User: My target is the heat shock protein HSP20 from Syntrophoarchaeum, possibly just one domain of it: MVDLPEEVFTTPPRDPIVDLFLADGEIHVTCELLGVDEESIHVCVKERTLVIHATGGMDIHTREIWLPVPVETDEIKKHYKNGVLEIILKQRSS
My starting nanobody, numbered sequentially like the target: QVQLQESGGGLVQAGGSLRLSCAASGNISYGNSYGWYRQAPGKEREFVAAIDRGGGTLYADSVKGRFTISRDNAKNTVYLQMNSLKPEDTAVYYCASYGTPYWGQGTQVTVSS

This is the structural model for those sequences.
């Protein structure tokens, strides 16, 4: 018996689902991040790039996401649940 | 893997309008957020506009009120309507998906006075 649809867990490899939602004064980024240890998830902003690094088992997961505007680098919130990382960034005041 | 193709650039007189298109294809996640960027000769690439999956938008101050980003999810296409064009808008315009930092070859917009 096939326990789950193979297209969820097998080849061919697909790009992780990453998306960006624009809220008033905030940018919300969602990233599919399956098979990682939650405590291994590190998020930072480097030169207008959101960098996500995590590990799980033998795998290292890295994503770099260009940000449309400058953000506050000391107010990064993250929530991880059900294989999805949500990152909340505040737009920097000009 | 996502492939993005920009089109719709050209030569236009100041005060004129152009509509840019960005067709997304390949092994993509439909409903990603997208953005437009531009780069003039001798300048750094700069943000122009972004649109999220739900239709929320963000614009650079220099284009607010003149440019409108929109999307047609059935066609996997993002548009940039550019009105009241100025010579300062002359640049190569690039489309990007926020899920993958992919830049196409861009489309040239030239605004003559």
């Amino acid at each position: 018996m096939v326990d789950l649809p193979e297209e969820v867990f097998t080849t061919p490899p697909r790009d992780p689902i990453v998306d960006l939602f624009l809220a008033d004064g905030e940018i919300h980024v969602t990233c599919e991040l399956l098979g990682v240890d939650e405590e291994s998830i590190h998020v930072c902003v480097k030169e207008r790039t959101l960098v996500i690094h995590a590990t799980g088992g033998m795998d290292i997961h890295t994503r770099e996401i260009w940000l449309p505007v400058p953000v506050e680098t000391d107010e990064i919130k993250k929530h991880y649940k059900n294989g999805v990382l949500e990152i909340i960034l505040k737009q920097r005041s000009s | 893997q996502v492939q993005l193709q920009e089109s719709g650039g050209g030569l236009v007189q100041a005060g004129g309008s152009l509509r840019l298109s960005c067709a997304a294809s390949g092994n993509i996640s439909y409903g990603n957020s997208y953005g437009w960027y531009r780069q003039a000769p001798g300048k750094e690439r700069e943000f122009v506009a972004a649109i999220d999956r739900g239709g929320g938008t963000l614009y650079a101050d220099s284009v607010k009120g003149r440019f409108t980003i929109s999307r047609d999810n059935a066609k996997n296409t993002v548009y940039l309507q550019m009105n009241s064009l100025k010579p300062e808008d002359t640049a190569v315009y690039y489309c990007a998906s926020y899920g993958t930092p992919y830049w196409g070859q861009g489309t040239q917009v030239t605004v003559s006075s």
What is the site like?

Advisor: It is largely hydrophobic, spanning target strand residues V18 to L22 and W66, and loop residues including P68, V69, P70 and Q91. All structures and effects here are computed, so real binding may differ. Each candidate is compared with the template, the best design so far.

User: I'm considering binder mutations D to N at position 52 and G to L at 99. Worth it?

Advisor: Probably not; binding is predicted to fall. Neither the starting template nor this candidate docks reliably, so no contacts explain the drop.

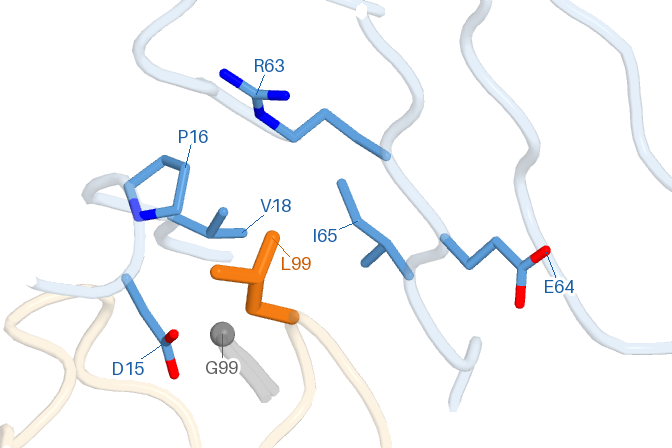
G to L at 99 near target V18 and I65, with old side chains gray, new ones orange and target residues blue. Here and below, any dashes link polar atoms that lie close in one sampled model; some don't hold up in repeat predictions, and the text doesn't count them.

User: Is binding preserved, improved or reduced by N to S at position 32, I to V at 51 and D to L at 52?

Advisor: Reduced, in the prediction. These mutations remove a charge from CDR2 and trim two side chains, but the binder's placement stays uncertain.

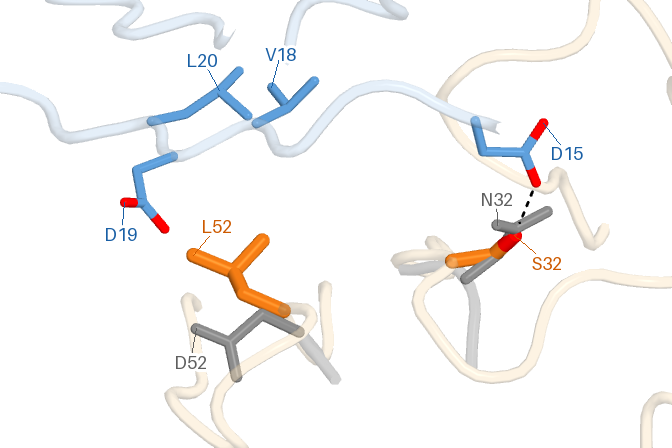
D to L at 52 and N to S at 32 near target D19 and L20, with the old binder superimposed on the new pose.

User: What do S to D at position 33, L to I at 58 and Y to L at 98 do to affinity?

Advisor: They lower predicted affinity. All three CDRs change, with no dependable interface to show which matters.

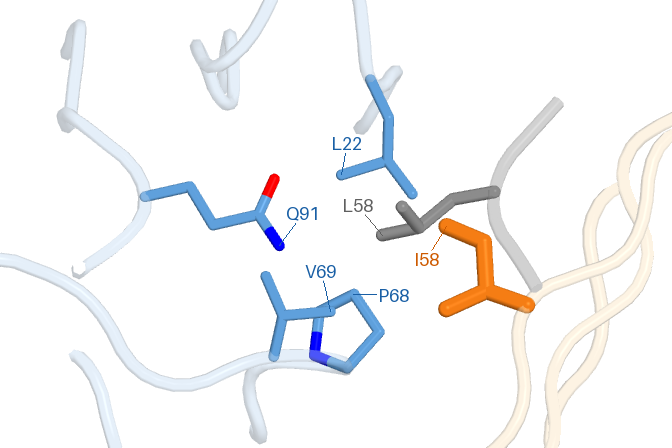
L to I at 58 near target L22, V69 and Q91.

User: Are T to R at position 57 and L to Q at 58 worthwhile?

Advisor: Probably not; weaker binding is expected. A more polar CDR2 may suit this greasy site poorly, though without a settled pose that is a guess.

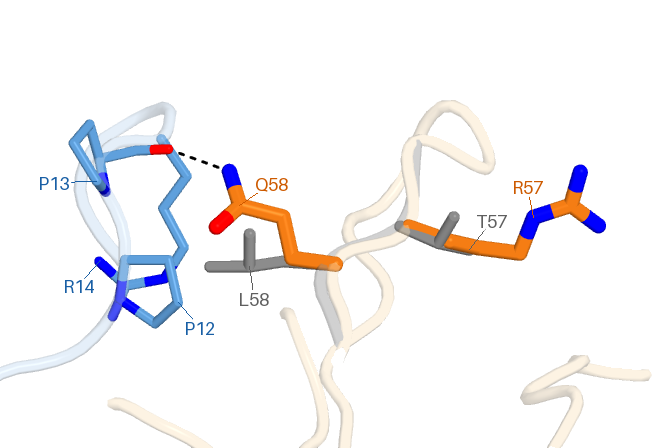
L to Q at 58 and T to R at 57 near target P12 to R14, with the old binder superimposed on the new pose.

User: How does binding fare with S to G at position 33, R to E at 53 and G to L at 56?

Advisor: Predicted binding is about the same, and the template stays. With docking still uncertain, this says little about the charge reversal at 53.

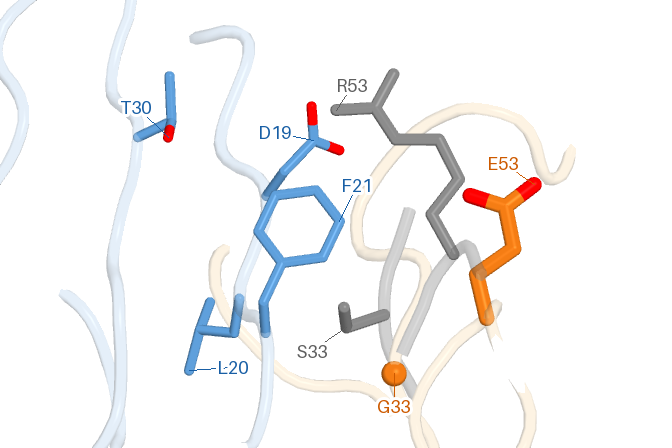
R to E at 53 and S to G at 33 near target D19 and F21.

User: What happens to affinity with N to D at position 27 and D to P at 52?

Advisor: It is predicted to drop. Proline restricts the CDR2 backbone, but there is no trustworthy pose to reveal a cause.

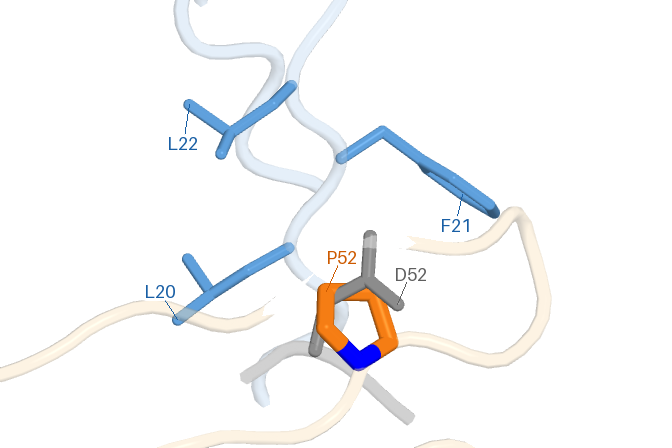
D to P at 52 near target L20 to L22.

User: Should I try D to N at position 52, Y to P at 98 and G to N at 99?

Advisor: Probably not; computed binding falls. CDR3 loses an aromatic ring, and again no reliable contacts emerge to interpret.

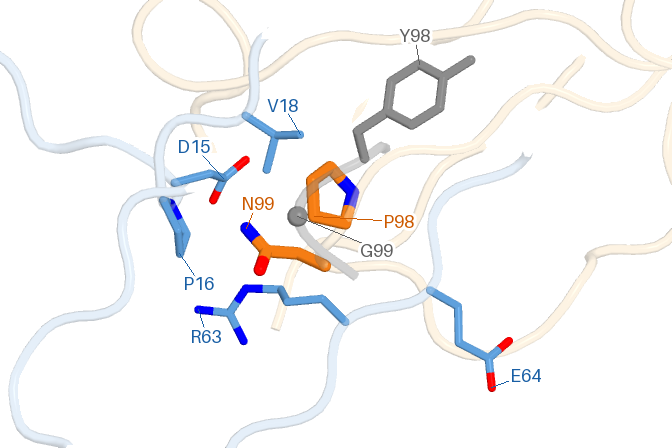
Y to P at 98 and G to N at 99 near target V18 and R63, with the old binder superimposed on the new pose.

User: Do G to T at position 56 and G to P at 99 preserve, improve or reduce binding?

Advisor: They greatly improve predicted binding, and this candidate becomes the template. A well-defined pose appears: binder T56 rests against target L22, while binder P99 meets target V18 and I65 and forms a backbone-to-backbone hydrogen bond with W66. Replacing glycines plausibly stiffens both loops and adds nonpolar surface, though neither mutation can be credited alone.

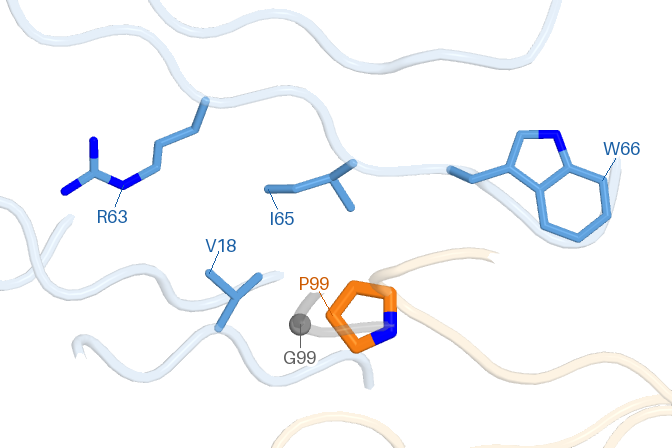
G to P at 99 near target V18, I65 and W66.

User: What do L to D at position 58 and Y to F at 98 do to affinity?

Advisor: They sharply reduce predicted affinity, and the pose becomes uncertain. In the template, binder L58 touches target V69 and Q91, and binder Y98 lies against W66, L67 and P68. Burying aspartate's charge beside a valine could be costly, but both mutations remain suspects.

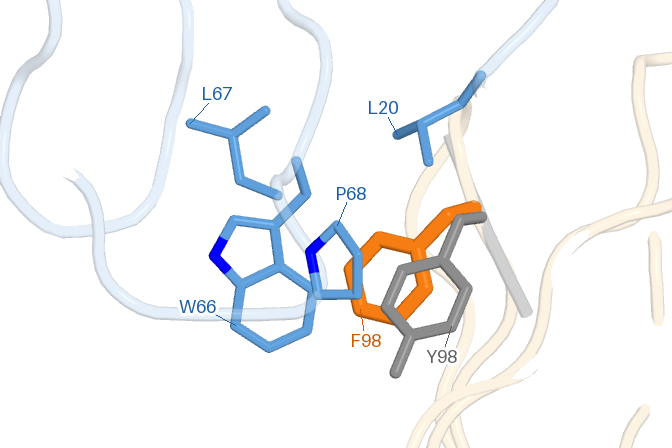
Y to F at 98 near target W66 to P68.

User: Is it worth making T to L at position 57 and L to D at 58?

Advisor: Probably not; a large loss of binding is predicted, with no stable placement. Binder T57 only grazes target L22 in the template, so suspicion falls more on D58, shared with the previous candidate.

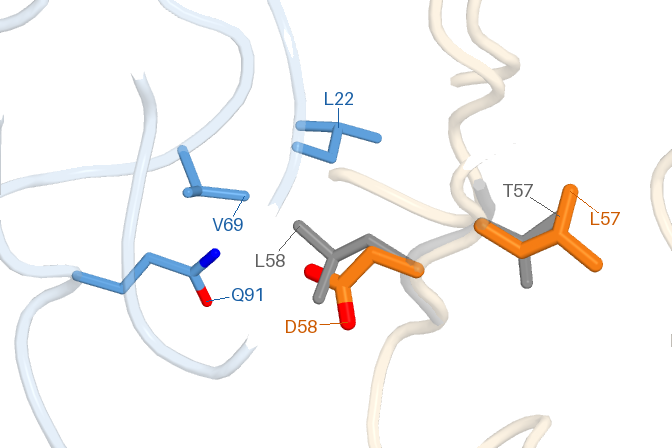
L to D at 58 and T to L at 57 near target L22 and V69, with the candidate superimposed on the template's pose.

User: Where does binding go with L to V at position 58 and Y to F at 98?

Advisor: Far up, in the prediction, giving a new template. The pose shifts: binder V58 touches target L22 and Q91, trading away V69, and binder F98 keeps W66 and P68 while exchanging L67 for L20. Binder Y37, F47 and D61 gain contacts with target P68, P70 and S94, respectively. Hydrogen bonds from binder S33 and P99 to the target backbone disappear, so better packing seems to outweigh them. The earlier F98 candidate differs only by aspartate at 58, which points to that residue as its problem.

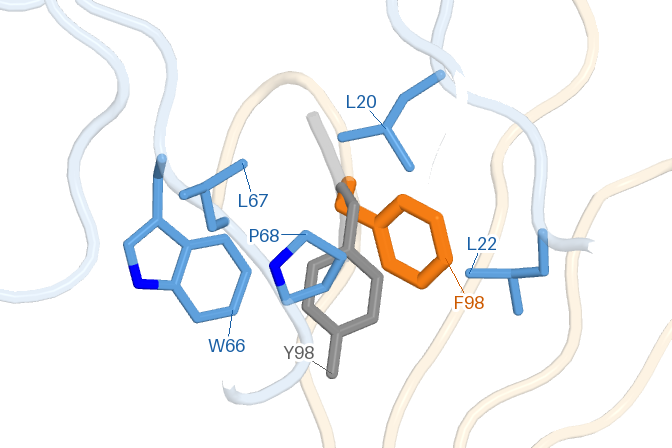
Y to F at 98 near target L20, W66 and P68.

User: How do P to M at position 99 and P to Y at 101 affect affinity?

Advisor: They cut predicted affinity steeply, leaving no clear pose. The template's P99 sits against target V18 and its P101 against W66. Larger, more flexible replacements may disturb the CDR3 shape supporting those contacts.

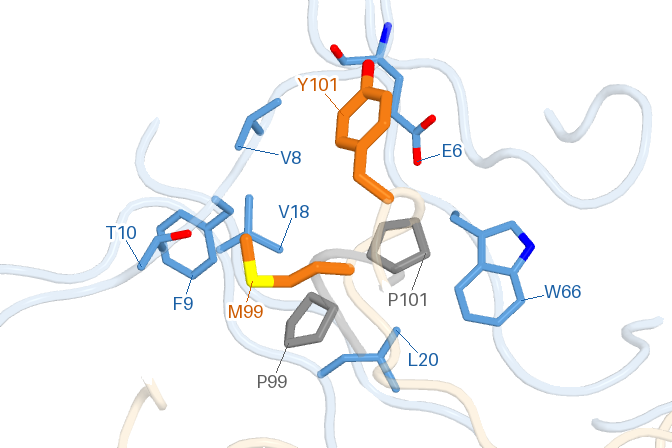
P to M at 99 and P to Y at 101 near target V18 and W66, with the candidate superimposed on the template's pose.

User: Would G to S at position 31, S to G at 33 and G to F at 54 pay off?

Advisor: Probably, yes. A gain in binding is predicted, and this becomes the template. Binder position 54, previously without a lasting contact, now sets a ring against target F21, and binder A96 reaches target W66. The aromatic pairing is a plausible cause, although 31 and 33, which have no consistent contact before or after, could help indirectly.

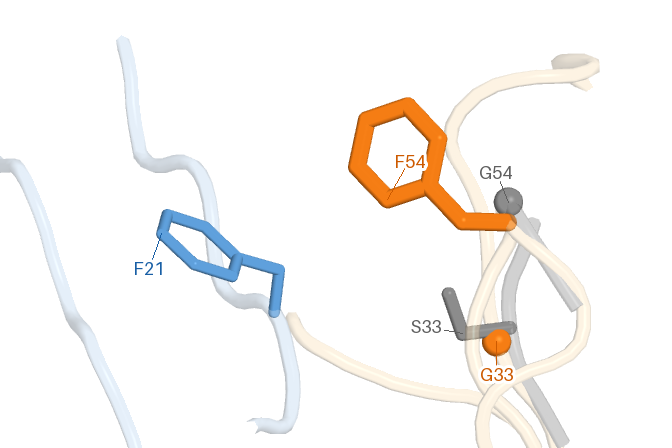
G to F at 54 and S to G at 33, with target F21.

User: Is binding preserved, improved or reduced by V to L at position 58, F to Y at 98 and P to G at 99?

Advisor: Greatly reduced, by prediction. Binder L58 keeps target V69 and Q91 but misses L22, while Y98 retains the phenylalanine's partners. Binder G99 gives up target V18 for a backbone hydrogen bond with W66, and binder F47 and A96 lose P70 and W66. Once more, packing appears to matter more than that bond.

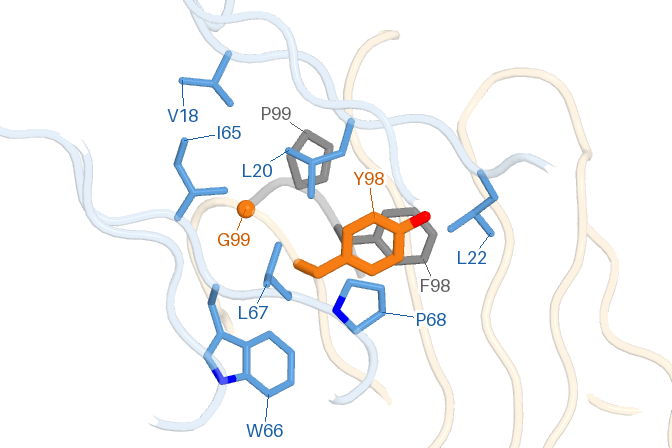
F to Y at 98 and P to G at 99 near target V18, L20 and W66.

User: What do R to S at position 53, F to Y at 98 and P to D at 101 do to affinity?

Advisor: They reduce predicted affinity. Binder R53 forms a salt bridge with target D19, whereas serine merely brushes F21. Binder Y98 and D101 keep their predecessors' contacts. The missing bridge may be responsible, as may the added polarity beside target W66.

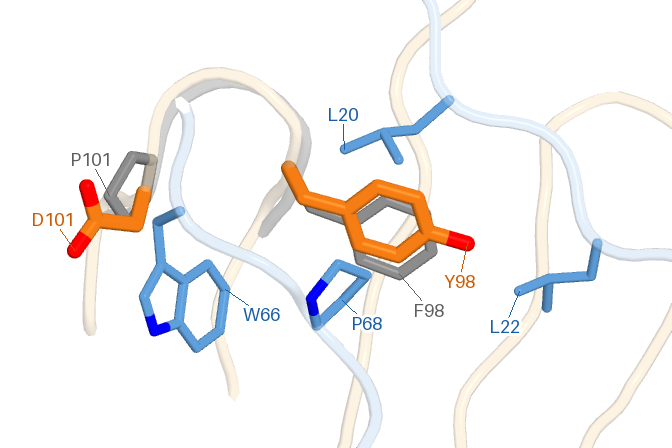
F to Y at 98 and P to D at 101 near target W66 and P68.

User: I'm weighing A to G at position 50, T to S at 56 and V to H at 58. Worth it?

Advisor: Probably not; predicted binding drops heavily. Binder S56 hydrogen-bonds to the target L22 backbone and H58 to Q91, but binder positions 52, 56 and 58 all stop nestling against L22. Binder G50 loses a faint touch on target V69, and A96 leaves W66. The polar bonds apparently cannot repay the lost hydrophobic cover.

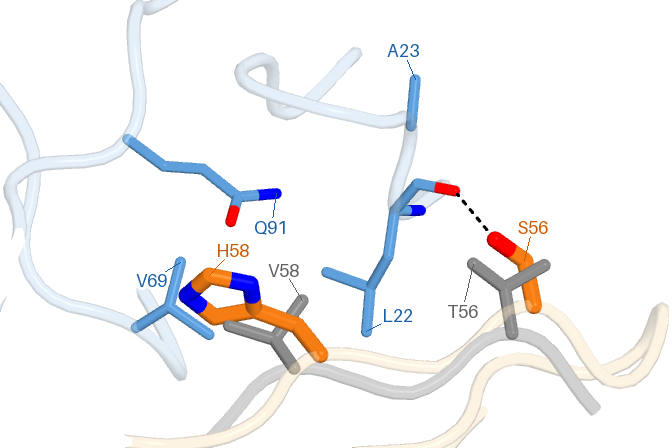
V to H at 58 and T to S at 56 near target L22 and Q91.

User: How does binding hold up with A to G at position 50, D to G at 52 and R to K at 53?

Advisor: It is predicted to fall a long way, with docking now uncertain. The template's D52 lies against target F21 and L22 and hydrogen-bonds to the L22 backbone. Glycine lacks that side chain, and two new glycines may loosen CDR2. Lysine keeps the charge that pairs with target D19, but its own effect is unclear.

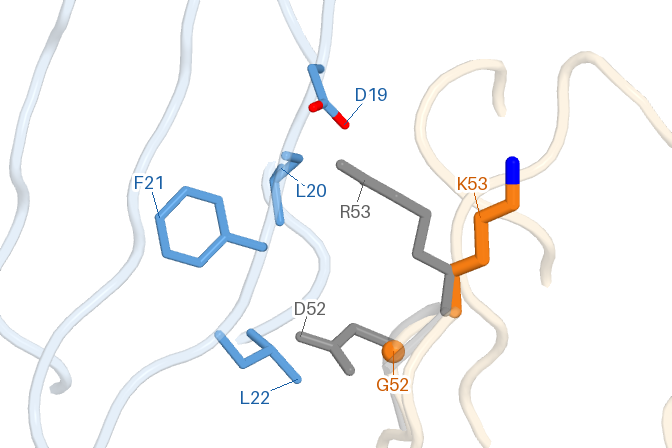
D to G at 52 and R to K at 53 near target D19 and L22, with the candidate superimposed on the template's pose.

User: What becomes of affinity with F to Y at position 98 and P to Q at 99?

Advisor: Predicted affinity plunges, and no convincing pose remains. Binder Y98 keeps its contacts in other candidates, so the likelier cause is flexible, polar glutamine replacing proline against target V18.

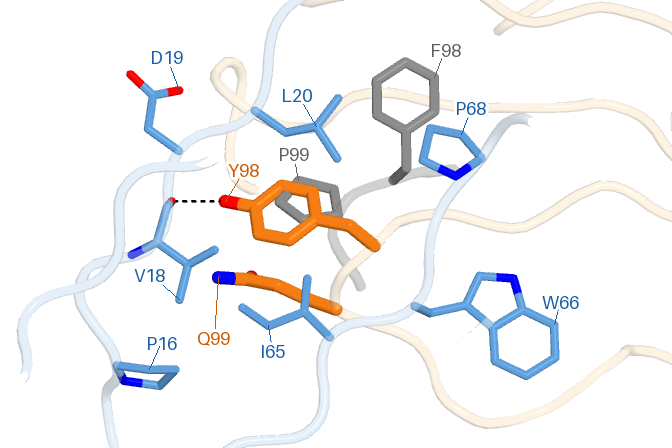
F to Y at 98 and P to Q at 99 near target V18 and W66.

User: Are A to S at position 50, I to L at 51 and T to S at 56 worth making?

Advisor: Probably not; binding is expected to weaken. Binder S50 still skims target L22 and V69, S56 still meets L22, and L51 loses only a marginal touch there. Such small contact changes do not clearly explain the decline.

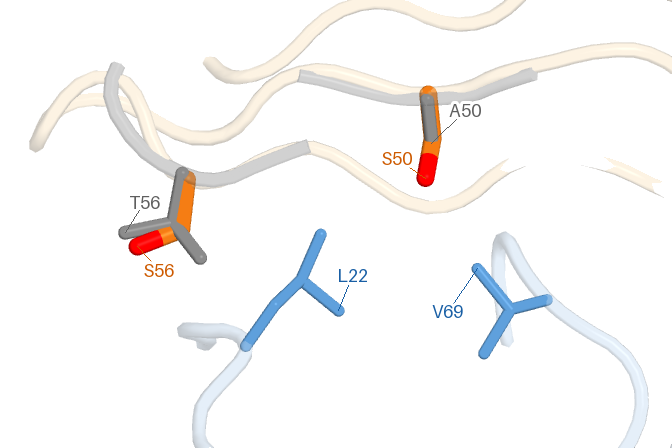
T to S at 56 and A to S at 50 near target L22 and V69.

User: Which design is best overall, and what does this target want?

Advisor: The best is the template carrying S31, G33, F54, T56, V58, F98 and P99, predicted to bind far better than the start: QVQLQESGGGLVQAGGSLRLSCAASGNISYSNGYGWYRQAPGKEREFVAAIDRFGTTVYADSVKGRFTISRDNAKNTVYLQMNSLKPEDTAVYYCASFPTPYWGQGTQVTVSS

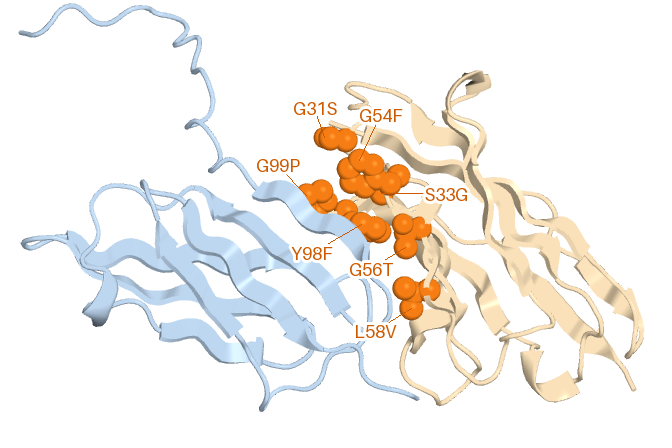
The final complex, with the target pale blue, the binder pale orange and side chains that differ from the start as orange spheres.

The predictions favor close hydrophobic packing in two patches. Around target W66, binder F98, A96, P101 and framework Y37 and W103 supply rings and small nonpolar groups, with compact, rigid P99 against target V18. Binder Y37 also hydrogen-bonds to the target P68 backbone, and F47 covers V69 and P70.

Around target F21 and L22, they favor an aromatic ring at binder 54 and small branched side chains at 56 and 58. Binder D52 adds a hydrogen bond to the target backbone, and R53 a positive charge opposite target D19.

They argue against aspartate at binder 58, replacing the CDR3 prolines, stripping the side chain from 52, and trading packing for hydrogen bonds. Because mutations come in groups, most of these single-position preferences remain inferences.